Minibinder design against a kanamycin resistance protein from Deinococcaceae

The binder covers a largely helical patch of this kanamycin resistance protein, where aromatic and aliphatic side chains lie among charged ones, along with an adjoining loop and part of a strand.

Target sequence: MQIRYGRVELKRITELTVADWRLMHAFFRDRELADWNGARPVRLPLWLFKRILLEEEQAGDKWGFGIYTEGRLIGSVELYHLQPAFPVQPTQGTLGIMIGDRTLLGHGYGREALMALAVYAFQQLQPPLDRIRLTTFLHNVRAQRCFARVGFQVKSHAQKGDSTSVNMELTRLDFLKQLQSGGEVL

Starting binder, 65 residues: MARLSDVDGVYVAIRHDEDGRPVLYLRLFSRDGRNGRPTIRATIPLEDLDVDDIPELVLFLESLQ

Computed backbone of the complex, before any changes:
């Protein structure tokens, strides 16, 4: 099954090549990209990084994807904390996304990857999910705007130490309504 | 994938799987998690370990000191 939107294709992490795994690992070890995403660089060696992520995929704990444009890996997107938990069919998940190619930051690839994931989760998957959730920091205004353009809505705030987190949600019903009123052919 | 960046602690053991084969068992966690539960688990059959991967594992484990 093809998972595409605009310039982006999503492929399950089980499809990543050896070269792709090296690149994915480099994305998550990059200090500048980590700072951009409000995270720390991953310290795991490549083989352990790969093994953990594939074991989680196999266990049904998450659905992980590489983000590709023109056949080239540029980042990752995933749904984790799938609820209800395996082996029950999930109805919701939590979103994580990272564009790893620095030259593509700020050029809409993140939005297209989110749209590809939403189309997959809400229209292609059988049965479809009911909702996708995410948490980001209040100060991360760029990410919030990107999520809002996809259709995510703020549902709550929470204090976490010195930081305020923002919880956002996109429902299947609202996503489908948005596509119809937007007039885009799917 | 973001949770992998939060790892600053590890529990390491040699265990046996349900077939009796030895595995390297890792529990990776954030020390800020006061409940003591591991956040990430990995099991690696010893037969799957490449001798070239061991130095990288040792360096990683040492970085968590």
């Amino acid at each position: 099954m093809q998972i595409r939107y605009g310039r982006v294709e999503l492929k399950r992490i089980t499809e990543l090549t050896v070269a792709d795994w090296r690149l994915m690992h480099a994305f998550f070890r990059d200090r500048e990209l980590a700072d951009w995403n409000g995270a720390r660089p991953v310290r795991l060696p490549l083989w352990l990084f790969k093994r953990i992520l594939l074991e989680e995929e196999q266990a049904g704990d998450k659905w992980g994807f590489g983000i590709y444009t023109e056949g080239r890996l540029i980042g990752s997107v995933e749904l984790y904390h799938l609820q209800p938990a395996f082996p029950v069919q999930p109805t919701q998940g939590t979103l994580g996304i990272m564009i790893g190619d620095r030259t593509l930051l700020g050029h809409g690839y993140g939005r297209e990857a989110l749209m590809a994931l939403a189309v997959y989760a809400f229209q292609q998957l059988q049965p479809p999910l009911d909702r996708i959730r995410l948490t980001t920091f209040l100060h991360n205004v760029r990410a919030q705007r990107c999520f809002a353009r996809v259709g995510f809505q703020v549902k709550s705030h929470a204090q976490k130490g010195d930081s305020t987190s923002v919880n956002m949600e996109l429902t299947r019903l609202d996503f489908l309504k948005q596509l119809q009123s937007g007039g885009e052919v799917l | 994938m973001a949770r992998l960046s939060d790892v600053d602690g590890v529990y390491v053991a040699i265990r046996h799987d349900e077939d009796g084969r030895p595995v390297l068992y890792l529990r990776l966690f954030s020390r800020d998690g006061r409940n003591g539960r591991p956040t990430i688990r990995a099991t690696i059959p010893l037969e799957d370990l490449d001798v070239d991967d061991i130095p990288e594992l040792v360096l990683f484990l040492e970085s968590l000191q």

Initially, binder Met1 and Leu4 sit against target Phe28, Leu44, Phe49 and Leu53. The binder's third strand meets target Arg51 and Ile52, and its second helix runs from target Trp47 to Arg43.

All structures here are computed, as is every verdict on whether binding rises, falls or holds; nothing is measured. Mutations are in the binder, and each mutant is built from and compared with the reference, the best design so far.

Mutant 1. With p.Leu4Ile, p.Val7Leu and p.Phe60Met, the design ranks lower. In the reference, binder Leu4 nestles against target Leu44, Phe49 and Leu53, while binder Phe60 covers target Arg43, Leu44 and Pro45. Reshaping either hydrophobic contact may spoil the fit, but the mutant cannot be placed reliably.

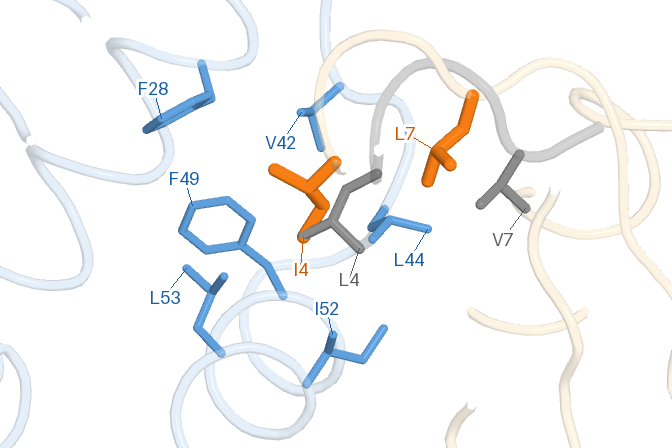
Mutations p.Leu4Ile and p.Val7Leu near target Leu44, Phe49 and Leu53, with old side chains gray, new ones orange and target residues blue. Each close-up shows one of several predicted models, with close polar atoms joined by dashes; the description keeps to bonds found in a majority of the models.

Mutant 2. Combining p.Leu4Trp, p.Ile44Thr and p.Asp53Ser makes predicted binding far weaker, leaving the arrangement of the complex uncertain. Tryptophan may be too bulky for the leucine's site. The other mutations shrink binder residues that both touch target Trp47, so lost packing is also plausible.

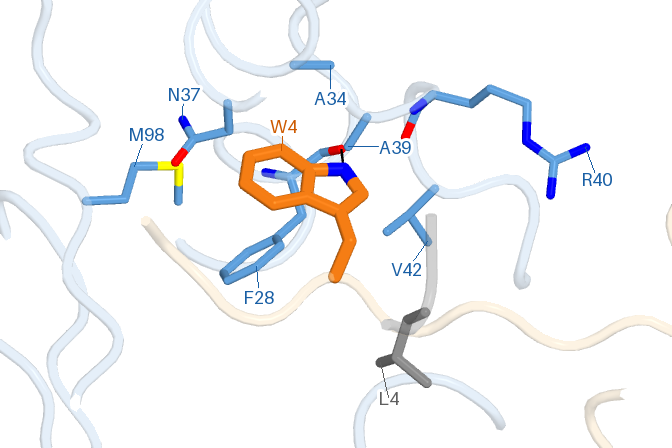
Mutation p.Leu4Trp with target Phe28, Arg40 and Val42.

Mutant 3. The set p.Asp8Ser, p.Thr43Ile, p.Leu57His and p.Leu64Met ranks far worse. Binder Leu57 originally rests on target Trp47, a contact that the more polar histidine may serve poorly. Without a trustworthy model of the complex, the cause stays open.

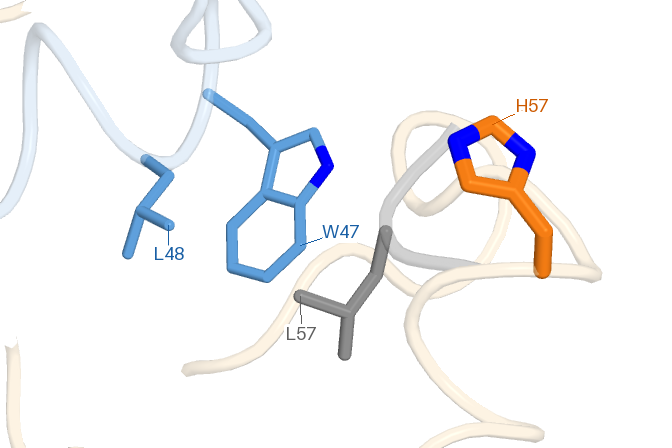
Mutation p.Leu57His, overlaid on the reference pose beside target Trp47 and Leu48.

Mutant 4. Together, p.Arg3Lys, p.Pro45Leu, p.Leu49Val and p.Leu57Ile are computed to be highly unfavorable. In the reference, binder Arg3 forms a salt bridge with target Glu56, and both leucines touch target Trp47. Keeping charge or hydrophobicity may not compensate for altered reach and branching, though no dependable structure emerges to check this.

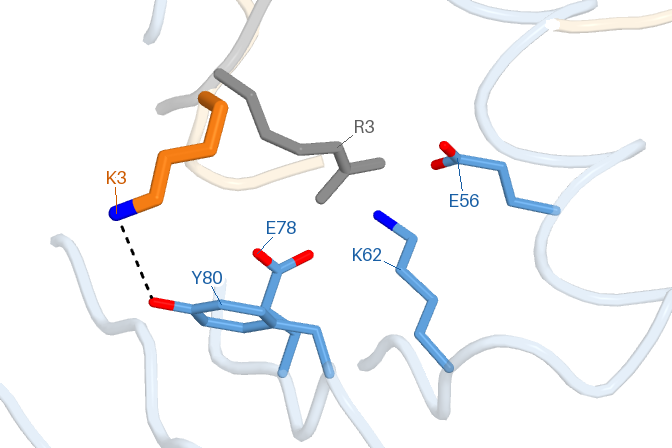
Mutation p.Arg3Lys with target Glu56, Lys62 and Glu78.

Mutant 5. After p.Leu4Lys, p.Leu57Lys, p.Phe60Pro and p.Ser63Thr, predicted binding is sharply reduced, and the binder finds no convincing position. The lysines put charge where leucines met nonpolar target side chains. Proline removes the ring covering the target loop and probably distorts the binder's second helix.

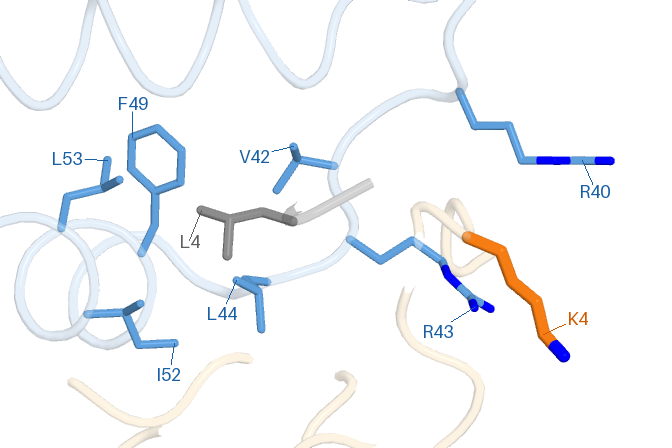
Mutation p.Leu4Lys, overlaid on the reference pose near target Leu44, Phe49 and Leu53.

Mutant 6. Carrying p.Gly33Glu, p.Ala42Leu and p.Asp50Ser, the design ranks higher and replaces the starting binder as the reference. Binder Ala42, on the third strand, scarcely reaches the target, whereas leucine settles against target Leu48 and Ile52. Filling this hydrophobic gap is the likeliest explanation, since neither loop mutation makes a lasting contact, but it is not tested alone. Binder Leu28 also gains target Ile52, while binder Leu57 draws back from target Trp47.

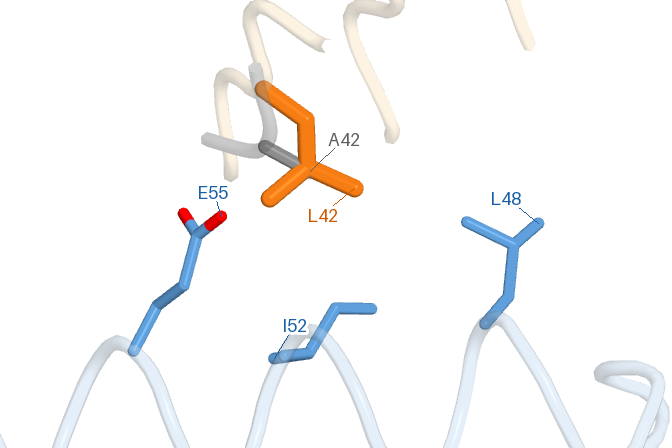
Mutation p.Ala42Leu with target Leu48, Ile52 and Glu55.

Mutant 7. Introducing p.Ser5Gln, p.Asp8Gln and p.Asp48Asn weakens predicted binding. Binder Ser5, in the first helix, fits against target Arg40 and Val42; glutamine keeps only Arg40, perhaps because it is too long. Neutralizing binder Asp48 ends a marginal contact with target Arg51, and binder Leu28 leaves target Ile52.

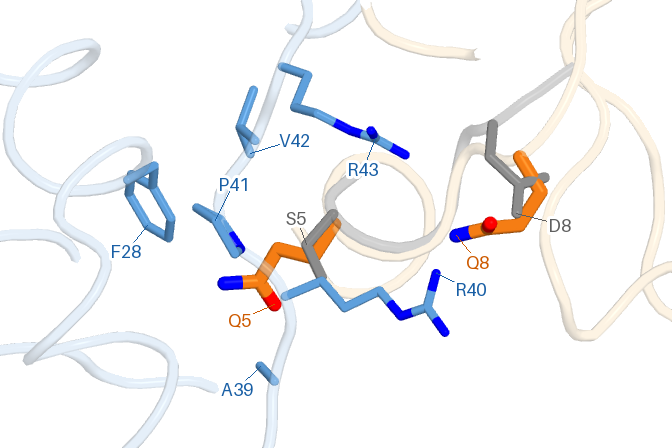
Mutations p.Ser5Gln and p.Asp8Gln beside target Arg40, Val42 and Arg43.

Mutant 8. With p.Met1Trp, p.Arg3Asn and p.Thr43Gln, predicted binding is essentially unchanged, and the reference stays. Tryptophan retains target Phe28 but gives up Leu53, Ser76 and a backbone hydrogen bond to Glu78. The salt bridge to target Glu56 also disappears. New links from binder Asp6 to target Arg40 and binder Val7 to target Arg43 may offset these losses.

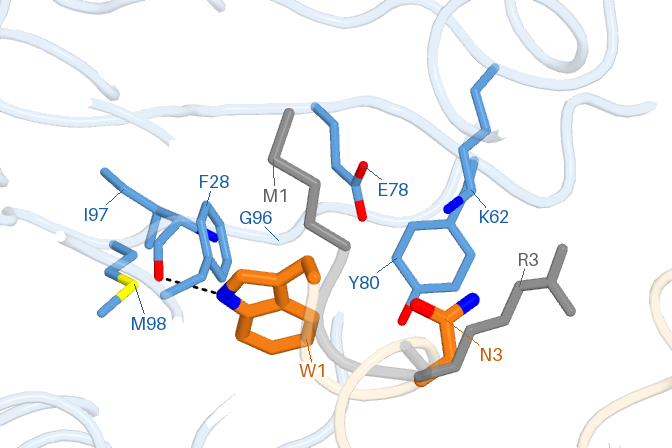
Mutations p.Met1Trp and p.Arg3Asn with target Phe28, Lys62 and Glu78.

Mutant 9. The combination p.Asp53His, p.Leu57Gln and p.Phe60Ala ranks much lower. Histidine loses the aspartate's packing and backbone hydrogen bond with target Trp47, although glutamine picks up similar contacts. Alanine reaches only target Pro45, losing the ring's contacts with Arg43 and Leu44. Fresh packing elsewhere apparently cannot compensate for these changes along the second helix.

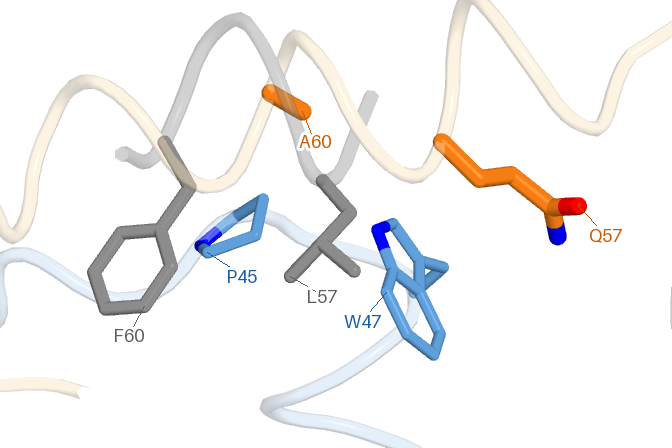
Mutations p.Phe60Ala and p.Leu57Gln near target Pro45 and Trp47, with the old binder overlaid on the new pose.

Mutant 10. Under p.Ser5Phe, p.Asp6Gln and p.Leu57Val, predicted binding falls steeply. Of the replaced residues, only binder Ser5 sits firmly against the target, at Arg40 and Val42, where a phenyl ring could crowd the loop. That is conjecture, since the mutant's placement is unreliable.

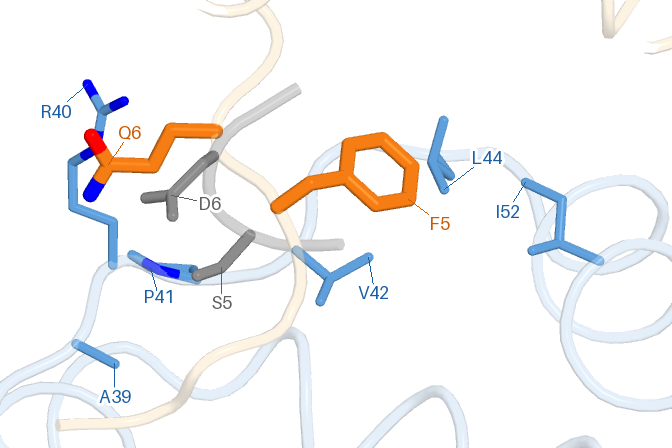
Mutations p.Ser5Phe and p.Asp6Gln, overlaid on the reference pose beside target Arg40 and Val42.

Mutant 11. The design with p.Val7Ile, p.Leu26Ile and p.Leu59Ala ranks about level with the reference and is not kept. Binder Ile7 gains a backbone hydrogen bond to target Arg43, and binder Asp6 pairs with target Arg40. Packing loosens between binder position 26 and target Leu48, and between binder Leu28 and target Ile52, so the effects may cancel.

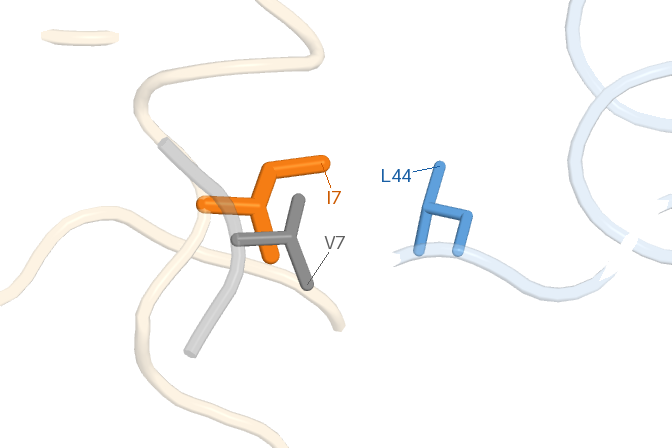
Mutation p.Val7Ile beside target Leu44.

Mutant 12. Making p.Val7Leu, p.Leu28Phe, p.Pro45Val and p.Asp53Ser is computed to be very unfavorable and yields no credible complex. Phenylalanine may overfill the space where binder Leu28 meets target Ile52, while serine may not preserve the fit of binder Asp53 against target Trp47.

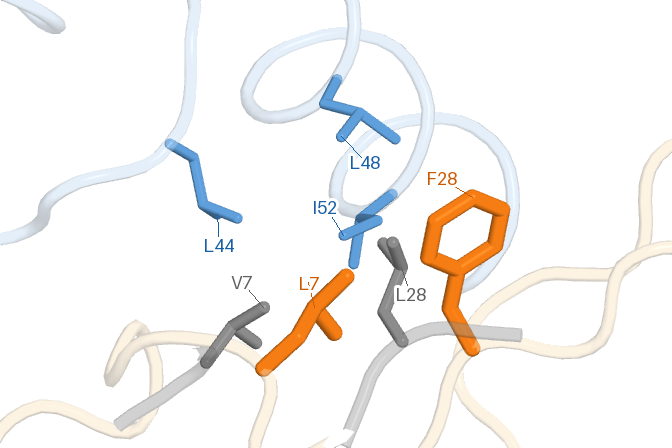
Mutations p.Leu28Phe and p.Val7Leu with target Leu44, Leu48 and Ile52.

Mutant 13. With p.Asp8Thr, p.Leu49Met, p.Leu57Val and p.Phe60Leu, predicted binding is much weaker. Target Trp47 gains binder Val57 but loses its contact with binder position 49 and its hydrogen bond with binder Asp53. Binder Leu60 holds target Leu44 and Pro45 yet misses Arg43, suggesting that this loop suits a broader side chain.

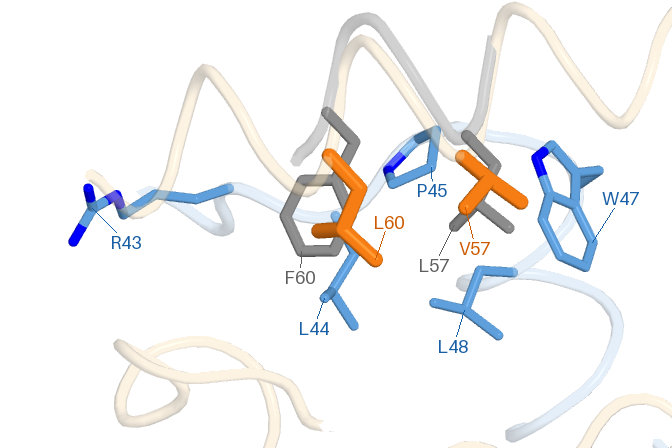
Mutations p.Phe60Leu and p.Leu57Val with target Arg43, Leu44, Pro45 and Trp47.

Mutant 14. The group p.Ser5Glu, p.Thr43Asp, p.Ile44Leu and p.Asp53Thr ranks worse. Binder position 5 shifts from target Arg40 and Val42 to Ala39, and binder Thr53 lacks the backbone hydrogen bond to target Trp47. Packing on target Leu48 and Ile52 also thins. These losses seem to outweigh gains that include a backbone hydrogen bond between binder Asp43 and target Arg51.

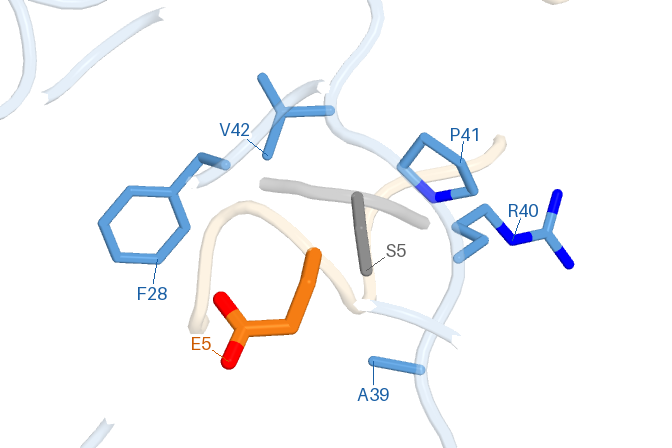
Mutation p.Ser5Glu beside target Ala39, Arg40 and Val42.

Mutant 15. Following p.Met1Ser, p.Ser5Gly, p.Ile40Thr and p.Phe60Tyr, predicted binding is improved, and all are carried into the new reference. Binder Ser1 keeps target Phe28, Leu53 and the backbone bond to Glu78, and adds a side-chain hydrogen bond to that carboxylate. Binder Gly5 only brushes the target loop, while binder Thr40 and Tyr60 preserve their predecessors' contacts. The added bond or reduced crowding could explain the gain, but the effects cannot be separated.

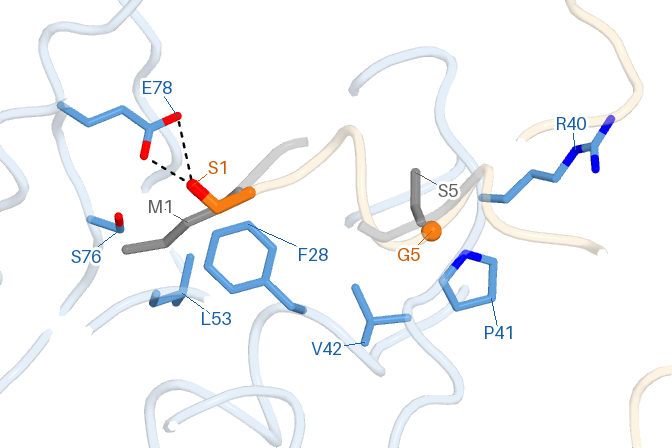
Mutations p.Met1Ser and p.Ser5Gly with target Phe28, Arg40, Leu53 and Glu78.

Mutant 16. Adding p.Asp6Asn, p.Gly9Ser and p.Val10Ala gives a design that ranks better and becomes the reference. Binder Asp6 only grazes target Arg40, whereas asparagine, whose amide can donate a hydrogen bond, engages that residue's backbone. Hydrogen bonds also appear between binder Val7 and target Arg43 and, in place of packing, between binder Glu56 and target Trp47. Binder positions 9 and 10 make no persistent contact, so any contribution from them is probably indirect.

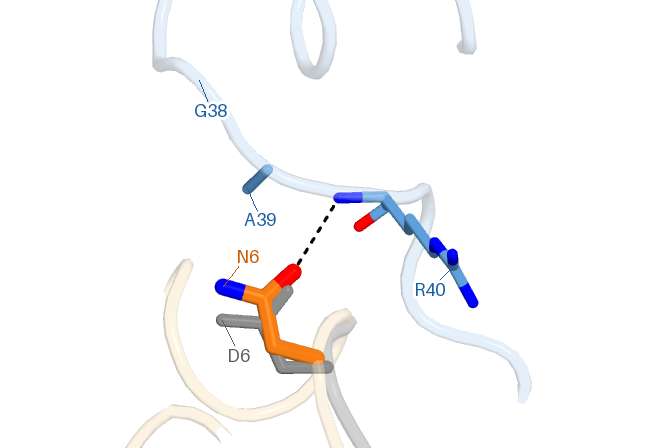
Mutation p.Asp6Asn beside target Gly38, Ala39 and Arg40.

The best design is mutant 16, which also inherits the mutations of mutants 6 and 15. It ranks far above the start, and its interface is predicted with confidence.

Final binder: SARLGNVDSAYVAIRHDEDGRPVLYLRLFSRDERNGRPTTRLTIPLEDLSVDDIPELVLYLESLQ

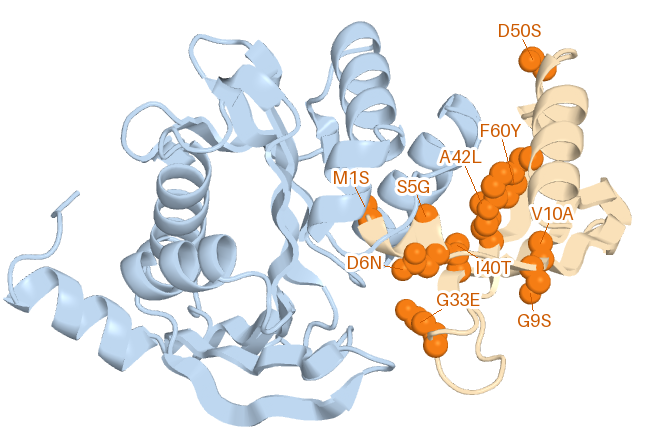
The final complex, with the target pale blue, the binder pale orange and side chains that differ from the start as orange spheres.

The predictions favor a closely fitted hydrophobic center, although grouped mutations make each positional preference an inference. Binder Leu4 meets target Leu44, Phe49 and Ile52; binder Leu26 and Leu42 cover target Leu48 and Ile52; and binder Ile44, Leu49 and Asp53 surround target Trp47. Phenylalanine or tyrosine at binder position 60 spans target Arg43 to Pro45.

Around that center, they favor serine or glycine at binder position 5 and compact hydrogen-bond donors, with binder Ser1 facing target Glu78 and binder Asn6 facing the backbone of target Arg40. Binder Arg3 and Asp48 supply complementary charges for target Glu56 and Arg51, though the former pairing appears replaceable.

The changes to avoid are those found only in lower-ranking mutants, chiefly larger residues at binder position 5, nonaromatic ones at 60, and replacements of binder Leu4, Asp53 or Leu57, even though contacts alone do not explain a need for Leu57.